# Design review: a nanobody against RecX

The binder covers a mostly helical surface of the regulatory protein RecX from Piscirickettsiaceae. One helix presents hydrophobic side chains and runs into a charged loop, with aromatic and basic residues on the helices nearby.

Target sequence: MESEQDKRQELAQQLESRAVYLLSMREHGRKELTNKLIQKIAGVEDYPGLVDFVLDKCVENNWLSDERYIETYVRQAMEKGQGPYKIRQTLRQRTHRDDLIDAYLAMDDSDWADLAKDALLKKYGEPVHSLERKEQARRMRFLQSRGFSQSQIWKAFN

Starting nanobody sequence: DVQLVESGGGLVQAGGSLRLSCAASGFTFSDAYMYWGRQAPGKGREWVSGINPSGSITAYASSVKGRFTISRDNAKNTLYLQMNNLKPEDTALYYCAKREDLDGDDNAYWGQGTQVTVSS

Modelled complex:
């Protein structure tokens, strides 16, 4: 008959093996990695704190870092033409570190507007002097869907 | 353009060893998440082993753990797979792959592969 300690240790090994697999494939936020482990490995809810025990070891080994993940995600999302609201929405699902999310998204609206202009260039090509108001409104809705604020969008057209 | 060129495959007796190499170009290898996959005849692709940019994290499929070792030499832009105690079920076309999408779990660039055949 397996002891409760033997069952806990077997489950911890499964969690560690899955965490190492996921971390070998990309950086992760702690919140998203927790959720992936709970979804994949049955019975973890019977052992409170076991996922955190495993992930604390990953942090100690420098395999898991919310700051590294946030920095990388923000940089690449900006390169893809995403605005700060969309980036924040995604990161809040993947990490609890709102302080770091805010820090890495801290840029002037003019800097965000420059990124919005780049997204327009990639989507629509070189701007024309006199867009019809209906077309301008369509392009503003595109930027809104990309997560730019109204202030940033306004600056991208002015 | 991303290029991945696998080599080191061949015919080997069961219990034998092979070392696969993957020469990489067209990207910053030292920043890349890399992995080996394989495809046996009539089957889908199977993930075999993965490694992070520094080499500090390695992971293995349960079917190869303890027998295969992934490694990388970032100065030579080369990924390796040391395969020991080979079994006939390891017979497959082996692919080197580079992760591209940091949001997703799929999209990768991979090479043409190198054939490994393990005879009994």
């Amino acid at each position: 008959m397996e002891s409760e300690q033997d069952k806990r240790q077997e489950l911890a090994q499964q969690l560690e093996s899955r965490a190492v697999y996921l971390l070998s494939m990309r950086e992760h936020g702690r919140k998203e990695l927790t959720n992936k482990l709970i979804q994949k490995i049955a019975g973890v809810e019977d052992y409170p704190g076991l996922v955190d025990f495993v992930l604390d070891k990953c942090v100690e080994n420098n395999w898991l870092s919310d700051e590294r993940y946030i920095e990388t995600y923000v940089r690449q999302a900006m390169e893809k033409g995403q605005g700060p609201y969309k980036i924040r929405q995604t990161l809040r699902q993947r990490t609890h570190r709102d302080d770091l999310i805010d820090a890495y998204l801290a840029m002037d609206d003019s800097d965000w507007a420059d990124l919005a202009k780049d997204a327009l260039l990639k989507k629509y090509g070189e701007p024309v002097h006199s867009l019809e108001r209906k077309e301008q409104a369509r392009r503003m809705r595109f930027l809104q869907s990309r997560g730019f604020s109204q202030s940033q969008i306004w600056k991208a057209f002015n | 353009d991303v290029q991945l060129v696998e080599s080191g495959g061949g015919l080997v007796q069961a219990g034998g060893s092979l070392r696969l190499s993957c020469a990489a170009s067209g990207f910053t290898f030292s920043d890349a998440y890399m992995y080996w996959g394989r495809q046996a005849p009539g089957k889908g692709r199977e993930w075999v082993s993965g490694i992070n940019p520094s080499g500090s994290i390695t992971a293995y499929a349960s079917s190869v753990k303890g027998r295969f070792t992934i490694s990388r030499d970032n100065a030579k832009n080369t990924l390796y797979l040391q395969m020991n105690n080979l079994k006939p079920e390891d017979t497959a076309l082996y692919y080197c792959a580079k992760r591209e999408d940091l949001d997703g779990d799929d999209n990768a660039y991979w090479g043409q592969g190198t054939q490994v055949t393990v005879s009994s």

Numbering is sequential along each chain and follows no antibody scheme. All structures and effects on binding here are computed predictions, not measurements.

At the start, the binder's Tyr33, Tyr35, Trp47 and Arg99 gather around RecX Met25, while its Ile57 and Ala59 lie along the same helix. CDR3 reaches toward RecX Lys36, Gln76 and Arg94. Each step modifies the parent, meaning the best design so far, and is compared with it.

## CDR3 and CDR2 on either side of the Met25 patch

The first step puts tryptophan in place of Asp103, a CDR3 residue that forms a salt bridge with RecX Arg94. The change seems not to matter for predicted binding, and the parent stays. The indole rests against target Tyr73, Gln76 and Lys80, and the backbone hydrogen-bonds to target Arg26. This may roughly repay the lost salt bridge.

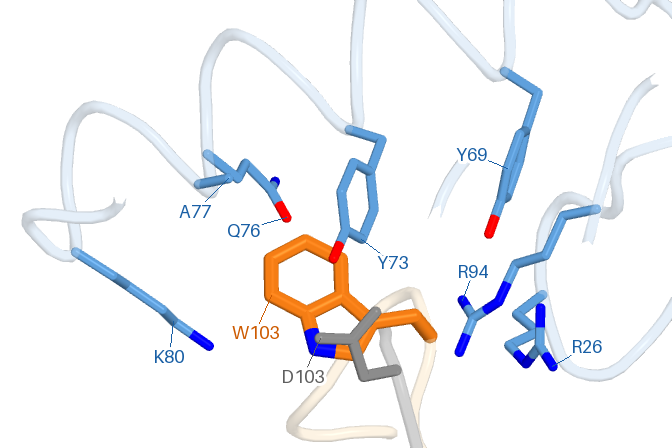
Tryptophan (orange) in place of Asp103 (gray), with RecX residues including Tyr73, Gln76, Lys80 and Arg94 in blue. Dashes in these pictures mark polar contacts in a single prediction; a bond that most other predictions lack is treated as absent in the text.

In CDR2, methionine goes in place of Asn52, which grazes RecX Leu23 and Ser24. The bottom line is much poorer predicted binding, so the change is dropped. Methionine makes only glancing contacts, while binder Ile57 loses target Leu23 and Ser24, and binder Trp47 loses target Met25. The longer side chain probably unsettles its neighbours.

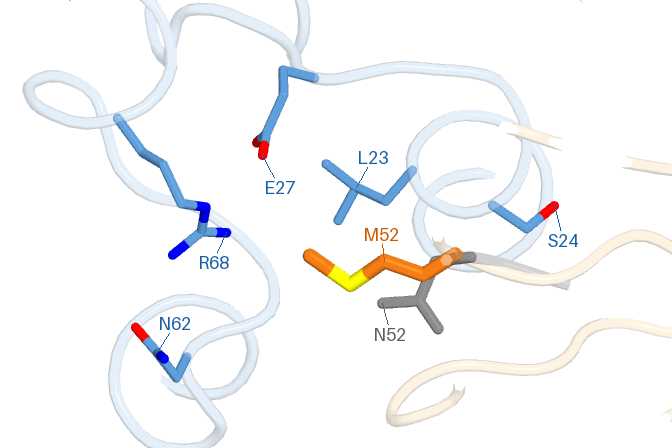
Methionine in place of Asn52, near RecX Leu23, Ser24, Glu27 and Arg68.

Next comes leucine in place of Asp103, again removing the partner of RecX Arg94. This appears to improve modelled binding, and the design becomes the parent. Leucine settles against target Tyr73, Gln76, Ala77 and Lys80, and binder Leu102 gains packing on target Arg26, Tyr69 and Thr72, although binder Asp105 loses its bridge to Lys36 of RecX. A compact hydrophobic group seems to suit this helix face better than a carboxylate or a bulky indole.

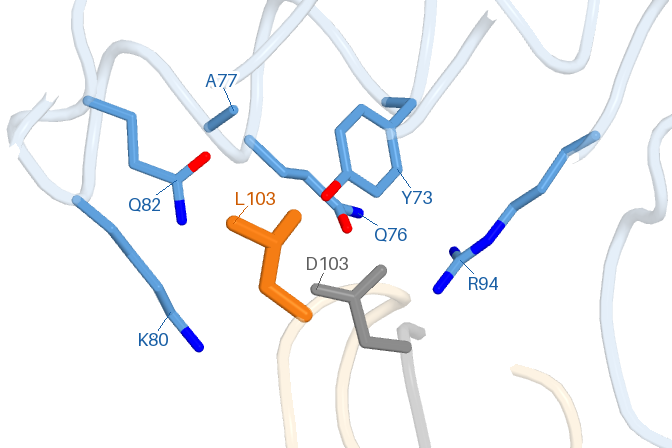
Leucine in place of Asp103, with RecX Tyr73, Gln76, Ala77 and Lys80.

The following step pairs arginine in place of Leu102 with asparagine in place of Gly104. Leu102 contacts RecX Arg26, Tyr69, Thr72, Tyr73 and Gln76, whereas Gly104 only brushes target Lys80. The prediction flags a possible affinity gain, and both changes carry forward. Arg102 makes a backbone-to-backbone hydrogen bond with target Glu27, Asn104 bonds to target Arg94, and the binder's Leu103 backbone now bonds to target Arg26 and Tyr69. This network plausibly anchors the loop, though neither change can be credited alone.

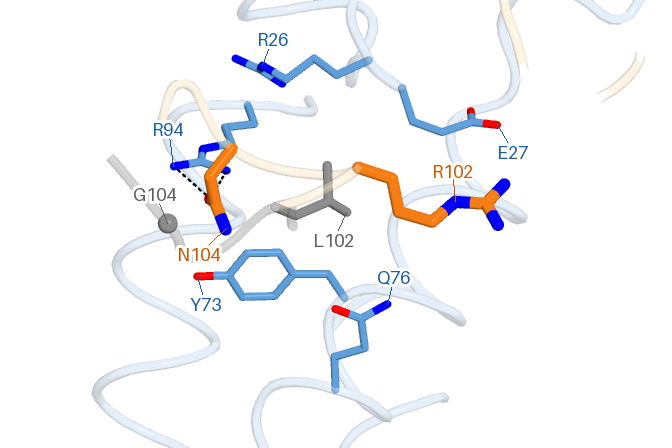
Arginine in place of Leu102 and asparagine in place of Gly104, with the old binder overlaid on the new pose beside RecX Arg26, Glu27 and Arg94.

At the base of CDR3, glutamate goes in place of Arg99, which lies against RecX Met25. The computed call is far worse, and arginine stays. Glutamate hardly reaches the methionine, and the backbone bonds from binder Arg102 and Leu103 to target Glu27 and Arg26 disappear. A shorter, acidic side chain probably covers Met25 poorly and supports the loop less well.

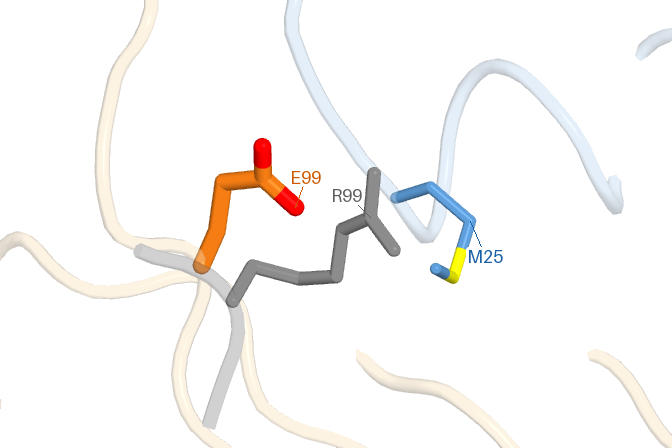
Glutamate in place of Arg99, beside RecX Met25.

Threonine in place of Ser56 alters a CDR2 residue in light contact with RecX Trp63. It seems to make little difference to predicted binding and is not kept. Threonine touches the tryptophan just as lightly, which suggests that its extra methyl finds little to do. Binder Tyr33 loses a hydrogen bond to target Glu27 at no evident cost.

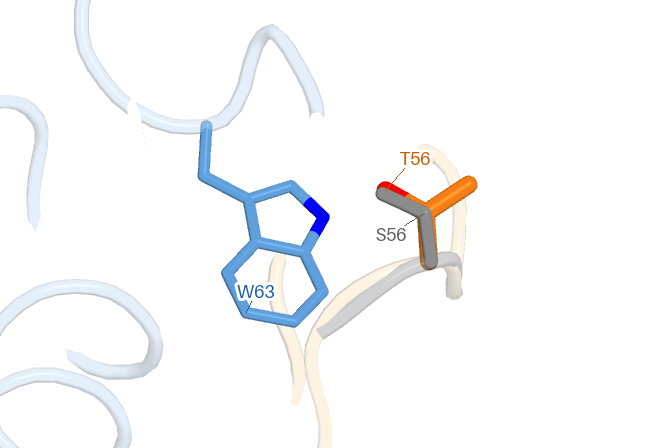
Threonine in place of Ser56, beside RecX Trp63.

Another step combines glutamine in place of Arg99 with glycine in place of Asn104, residues that contact RecX Met25 and Arg94 respectively. The net prediction is much poorer binding, and the parent stands. Glutamine only skims Met25, glycine has no lasting contact, and the CDR3 backbone bonds to target Arg26 and Glu27 are lost. Either change could be responsible.

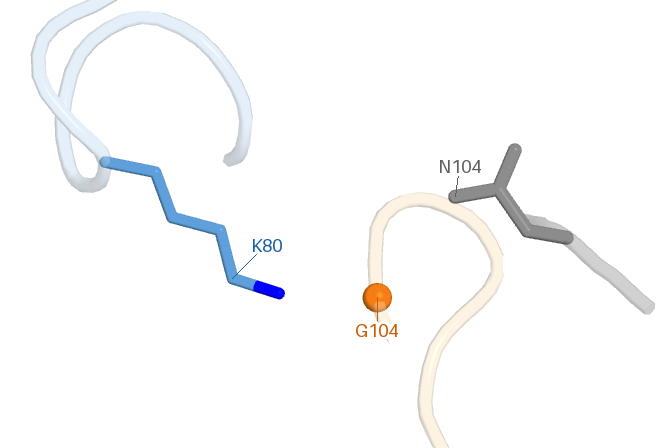
Glycine in place of Asn104, with the old binder overlaid on the new pose near RecX Lys80.

## The rim and centre of the footprint

Aspartate goes in place of Ser54 in CDR2, together with glycine in place of Asp106 in CDR3. Neither old residue touches RecX consistently. The pair appears to improve predicted binding, and this design becomes the parent. The new residues make no steady contact either, so the contacts do not explain the gain.

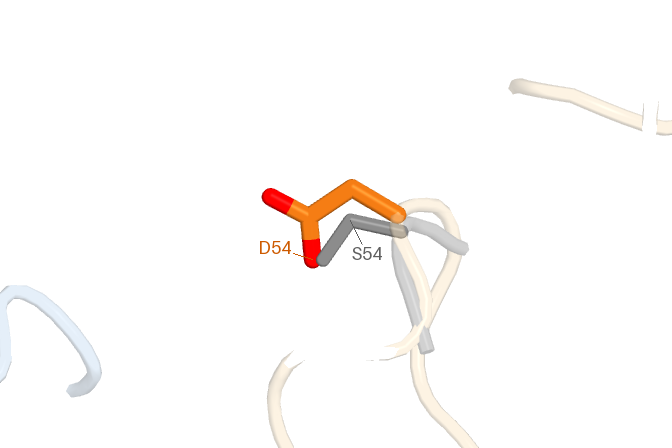
Aspartate in place of Ser54, with no RecX residue close enough to draw.

The next step puts alanine in place of Leu103 and glutamine in place of Asn104. The leucine lies against RecX Glu27, Tyr69, Thr72, Tyr73 and Gln76, and the asparagine bonds to target Arg94. The flag is a possible large loss of predicted affinity, and neither change is kept. The binder shifts: Ala103 makes a backbone bond with target Glu27, Gln104 takes over target Tyr69, Thr72 and Tyr73, and binder Tyr33 leaves the Met25 patch. Losing leucine's bulk may let the loop reseat, but glutamine could also contribute.

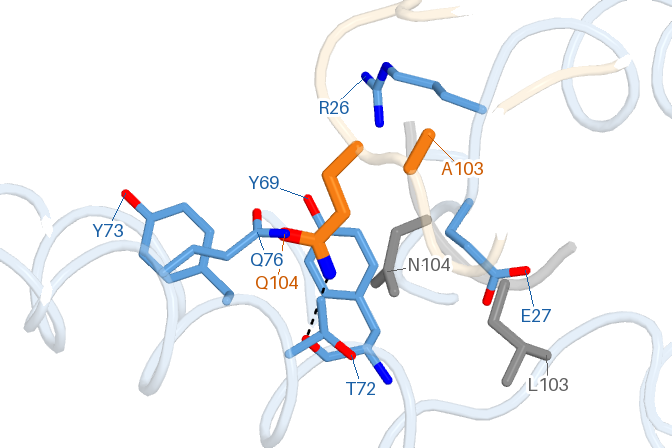
Alanine in place of Leu103 and glutamine in place of Asn104, with the old binder overlaid on the new pose beside RecX Glu27, Tyr69, Thr72 and Tyr73.

Phenylalanine in place of Tyr33 comes with threonine in place of Asp105. The CDR1 tyrosine spans RecX Ser24 through Glu27 and hydrogen-bonds to the latter, while the aspartate bridges target Arg26 and Lys36. The modelled call is worse, leaving the parent unchanged. In a shifted pose, phenylalanine sits on target Val20, Leu23, Ser24 and Trp63, and threonine merely grazes target Gln76. The hydroxyl, the carboxylate or both probably help hold the binder in register.

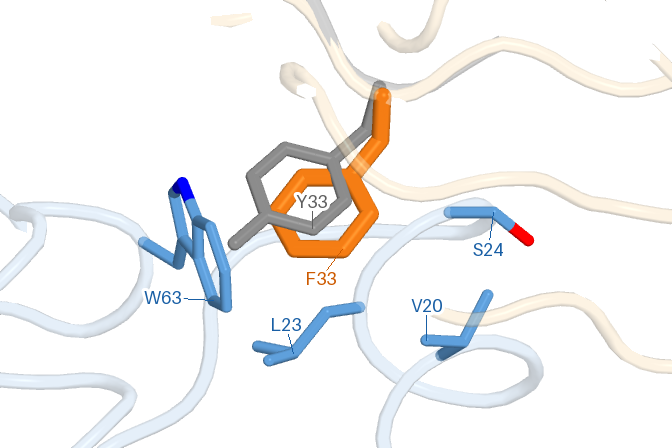
Phenylalanine in place of Tyr33, with the old binder overlaid on the new pose beside RecX Val20, Leu23, Ser24 and Trp63.

Aspartate in place of Gly50 adds a side chain where CDR2 just meets RecX Ser24. It seems to hurt predicted binding and is set aside. Aspartate presses on that serine, while binder Tyr35 loses target Met25 and binder Ala59 loses target Val20. There may be too little room here for a charged group that prefers to stay hydrated.

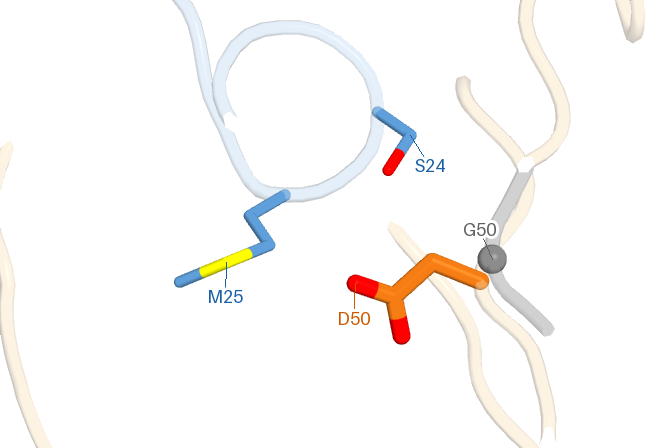
Aspartate in place of Gly50, beside RecX Ser24 and Met25.

Isoleucine in place of Leu103 moves the branch point of the side chain resting on RecX Glu27 and the Tyr69 helix. On balance, predicted binding is unaffected, and leucine stays. Isoleucine gives up Glu27 but keeps the backbone bonds and the packing on target Tyr69, Thr72, Tyr73 and Gln76. Size and hydrophobicity seem to matter more than exact shape.

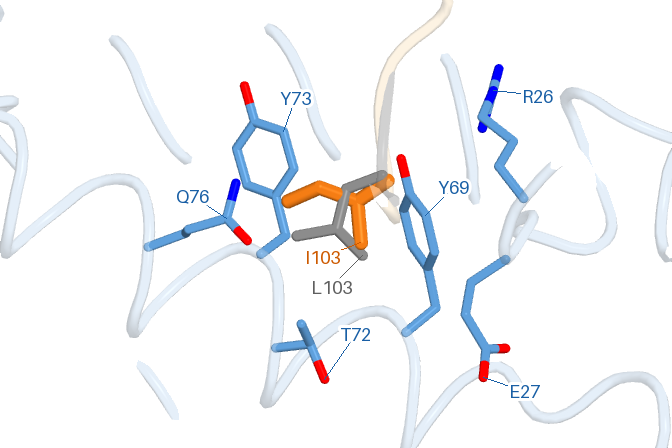
Isoleucine in place of Leu103, with RecX Glu27, Tyr69, Thr72, Tyr73 and Gln76.

## Along RecX from Val20 to Glu27

Isoleucine also goes in place of Arg99, which in this parent covers RecX Met25, bonds to its backbone and sits near the like-charged target Arg26. The change appears to have essentially no effect on modelled binding and is not adopted. Isoleucine keeps the Met25 packing, though binder Tyr33 and Leu103 lose some contact with target Glu27. Set beside glutamate and glutamine, this suggests that covering the methionine matters more than positive charge.

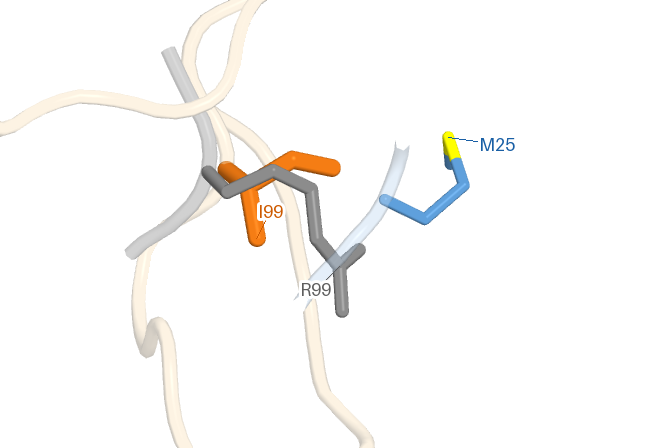
Isoleucine in place of Arg99, beside RecX Met25.

Valine in place of Ala59 is paired with glutamate in place of Asp105. The alanine touches RecX Val20, and the aspartate bridges target Arg26 and Lys36. The prediction flags a possible steep drop in affinity, so both are discarded. Valine adds contact with target Tyr21 and Ser24, and glutamate keeps the bridges, but binder Asp101 loses target Lys80 and binder Leu103 loses target Gln76. Extra bulk at either site may push CDR3 out of position.

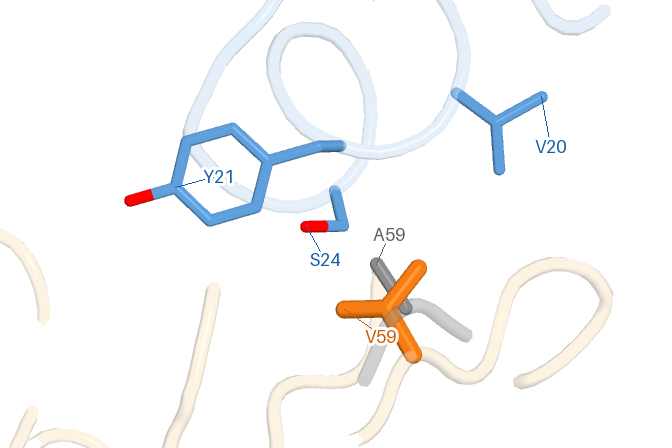
Valine in place of Ala59, with RecX Val20, Tyr21 and Ser24.

Aspartate in place of Tyr33 replaces the ring lying across RecX Ser24, Met25, Arg26 and Glu27. The predicted call is far worse, and tyrosine remains. Aspartate retains only Met25, with which binder Arg99 now loses its packing. A short acid presumably cannot supply the ring's broad surface, and it may be unwelcome near target Glu27.

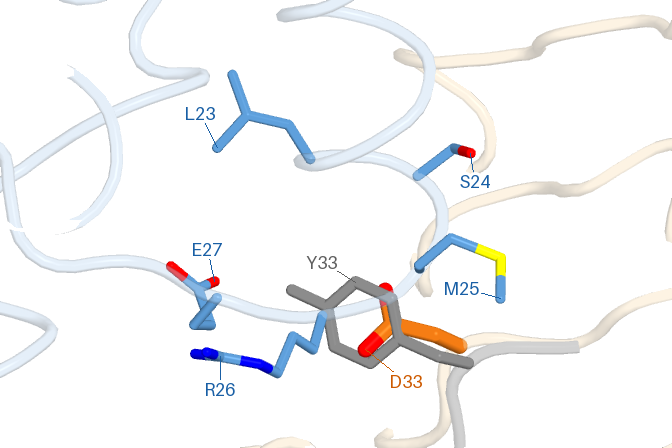
Aspartate in place of Tyr33, with RecX Leu23 through Glu27.

Lysine in place of Arg99 accompanies glycine in place of Asn104, altering the partners of RecX Met25 and Arg94. Together they seem to hurt computed binding, and the parent holds. Lysine scarcely meets Met25, glycine only brushes target Arg26, and binder Leu103 loses its backbone bond to target Tyr69. Keeping the positive charge does not preserve the methionine packing, although the missing asparagine may share the blame.

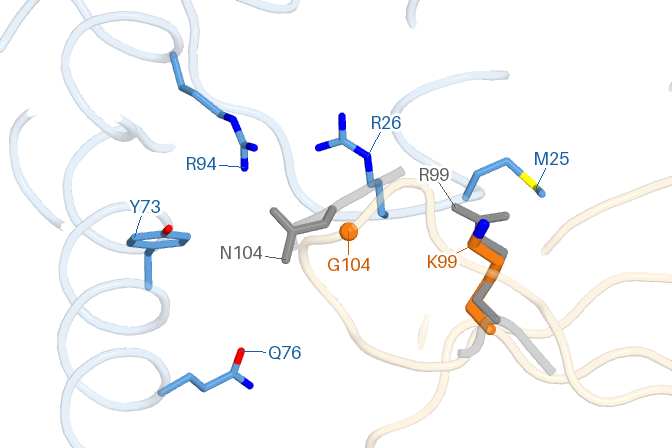
Lysine in place of Arg99 and glycine in place of Asn104, with RecX Met25, Arg26 and Arg94.

## The Trp63 and Lys80 flanks of RecX

In CDR2, glutamine goes in place of Asn52 and tyrosine in place of Ser56. The asparagine lightly touches RecX Leu23 and Ser24, and the serine target Trp63. The bottom line is poorer predicted binding, and neither change is retained. Tyrosine lies against Trp63 and bonds to the backbone of target Asn61, but glutamine makes only faint contacts and binder Asp101 loses its bridge to target Lys80. As with methionine, extra length at position 52 may be the problem, though this step does not isolate it.

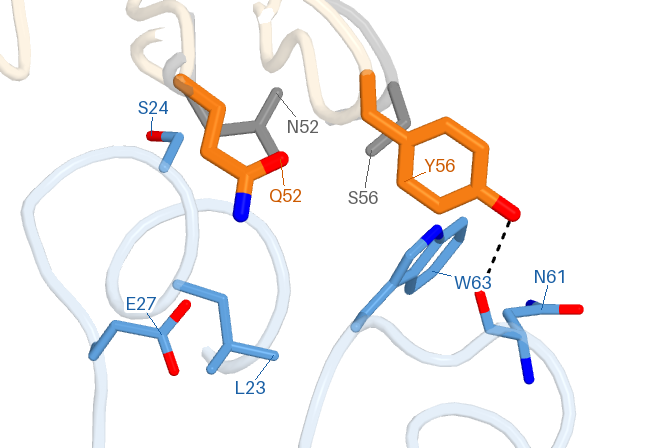
Glutamine in place of Asn52 and tyrosine in place of Ser56, with RecX Ser24, Glu27, Asn61 and Trp63.

In CDR3, glutamate goes in place of both Asp101, the partner of RecX Lys80, and Leu103, which rests on target Glu27 and the Tyr69 helix. This appears to impair predicted binding, so the parent stays. The salt bridge and backbone bonds survive, but Glu103 lacks leucine's packing on target Glu27 and Gln76. Charge at a site that favors an aliphatic group is a plausible cause, with a contribution from Glu101 still possible.

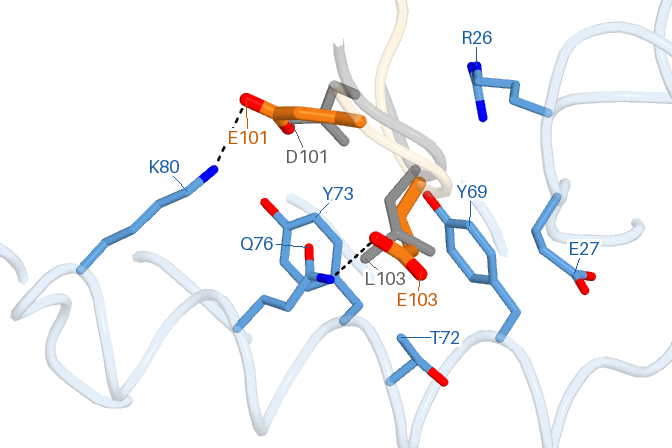
Glutamate in place of both Asp101 and Leu103, with RecX Glu27, Tyr69, Gln76 and Lys80.

## The whole interface

The best design carries Asp54, Arg102, Leu103, Asn104 and Gly106. It is predicted to bind far better than the starting nanobody, with a confidently modelled interface.

Final sequence: DVQLVESGGGLVQAGGSLRLSCAASGFTFSDAYMYWGRQAPGKGREWVSGINPDGSITAYASSVKGRFTISRDNAKNTLYLQMNNLKPEDTALYYCAKREDRLNDGNAYWGQGTQVTVSS

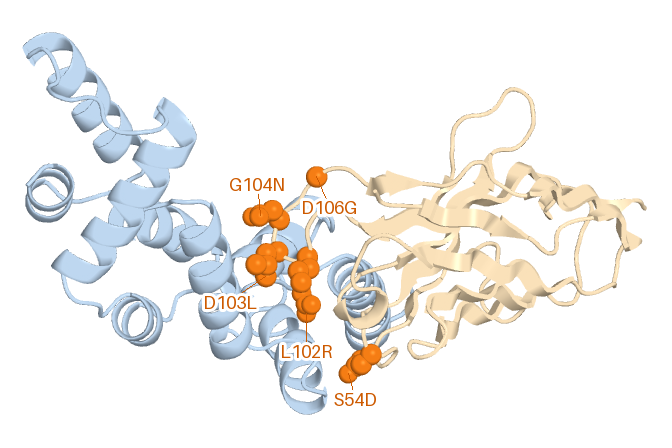
The final complex, with RecX in pale blue, the binder in pale orange and side chains that differ from the start as orange spheres.

The predictions favor a binder that encloses RecX Met25 with Tyr33, Tyr35, Trp47 and a side chain at position 99 that packs against it, either arginine or isoleucine. Binder Ile57 and Ala59 extend that hydrophobic cover along the helix.

In CDR3 they favor leucine or isoleucine at 103, with its backbone bonded to target Arg26, Tyr69 and Arg94, flanked by Arg102 and Asn104. Binder Asp101 and Asp105 supply short acidic partners for target Lys80, Arg26 and Lys36. The binder's Asp54 and Gly106 are favored as a pair, for reasons unknown.

The predictions argue against acids at binder positions 33, 50, 99 and 103, and against methionine at 52. Less certainly, because the changes come in pairs, they also discourage lengthening Asn52 to glutamine, enlarging Ala59, shrinking Leu103, removing the Tyr33 hydroxyl, or replacing Asn104 or Asp105.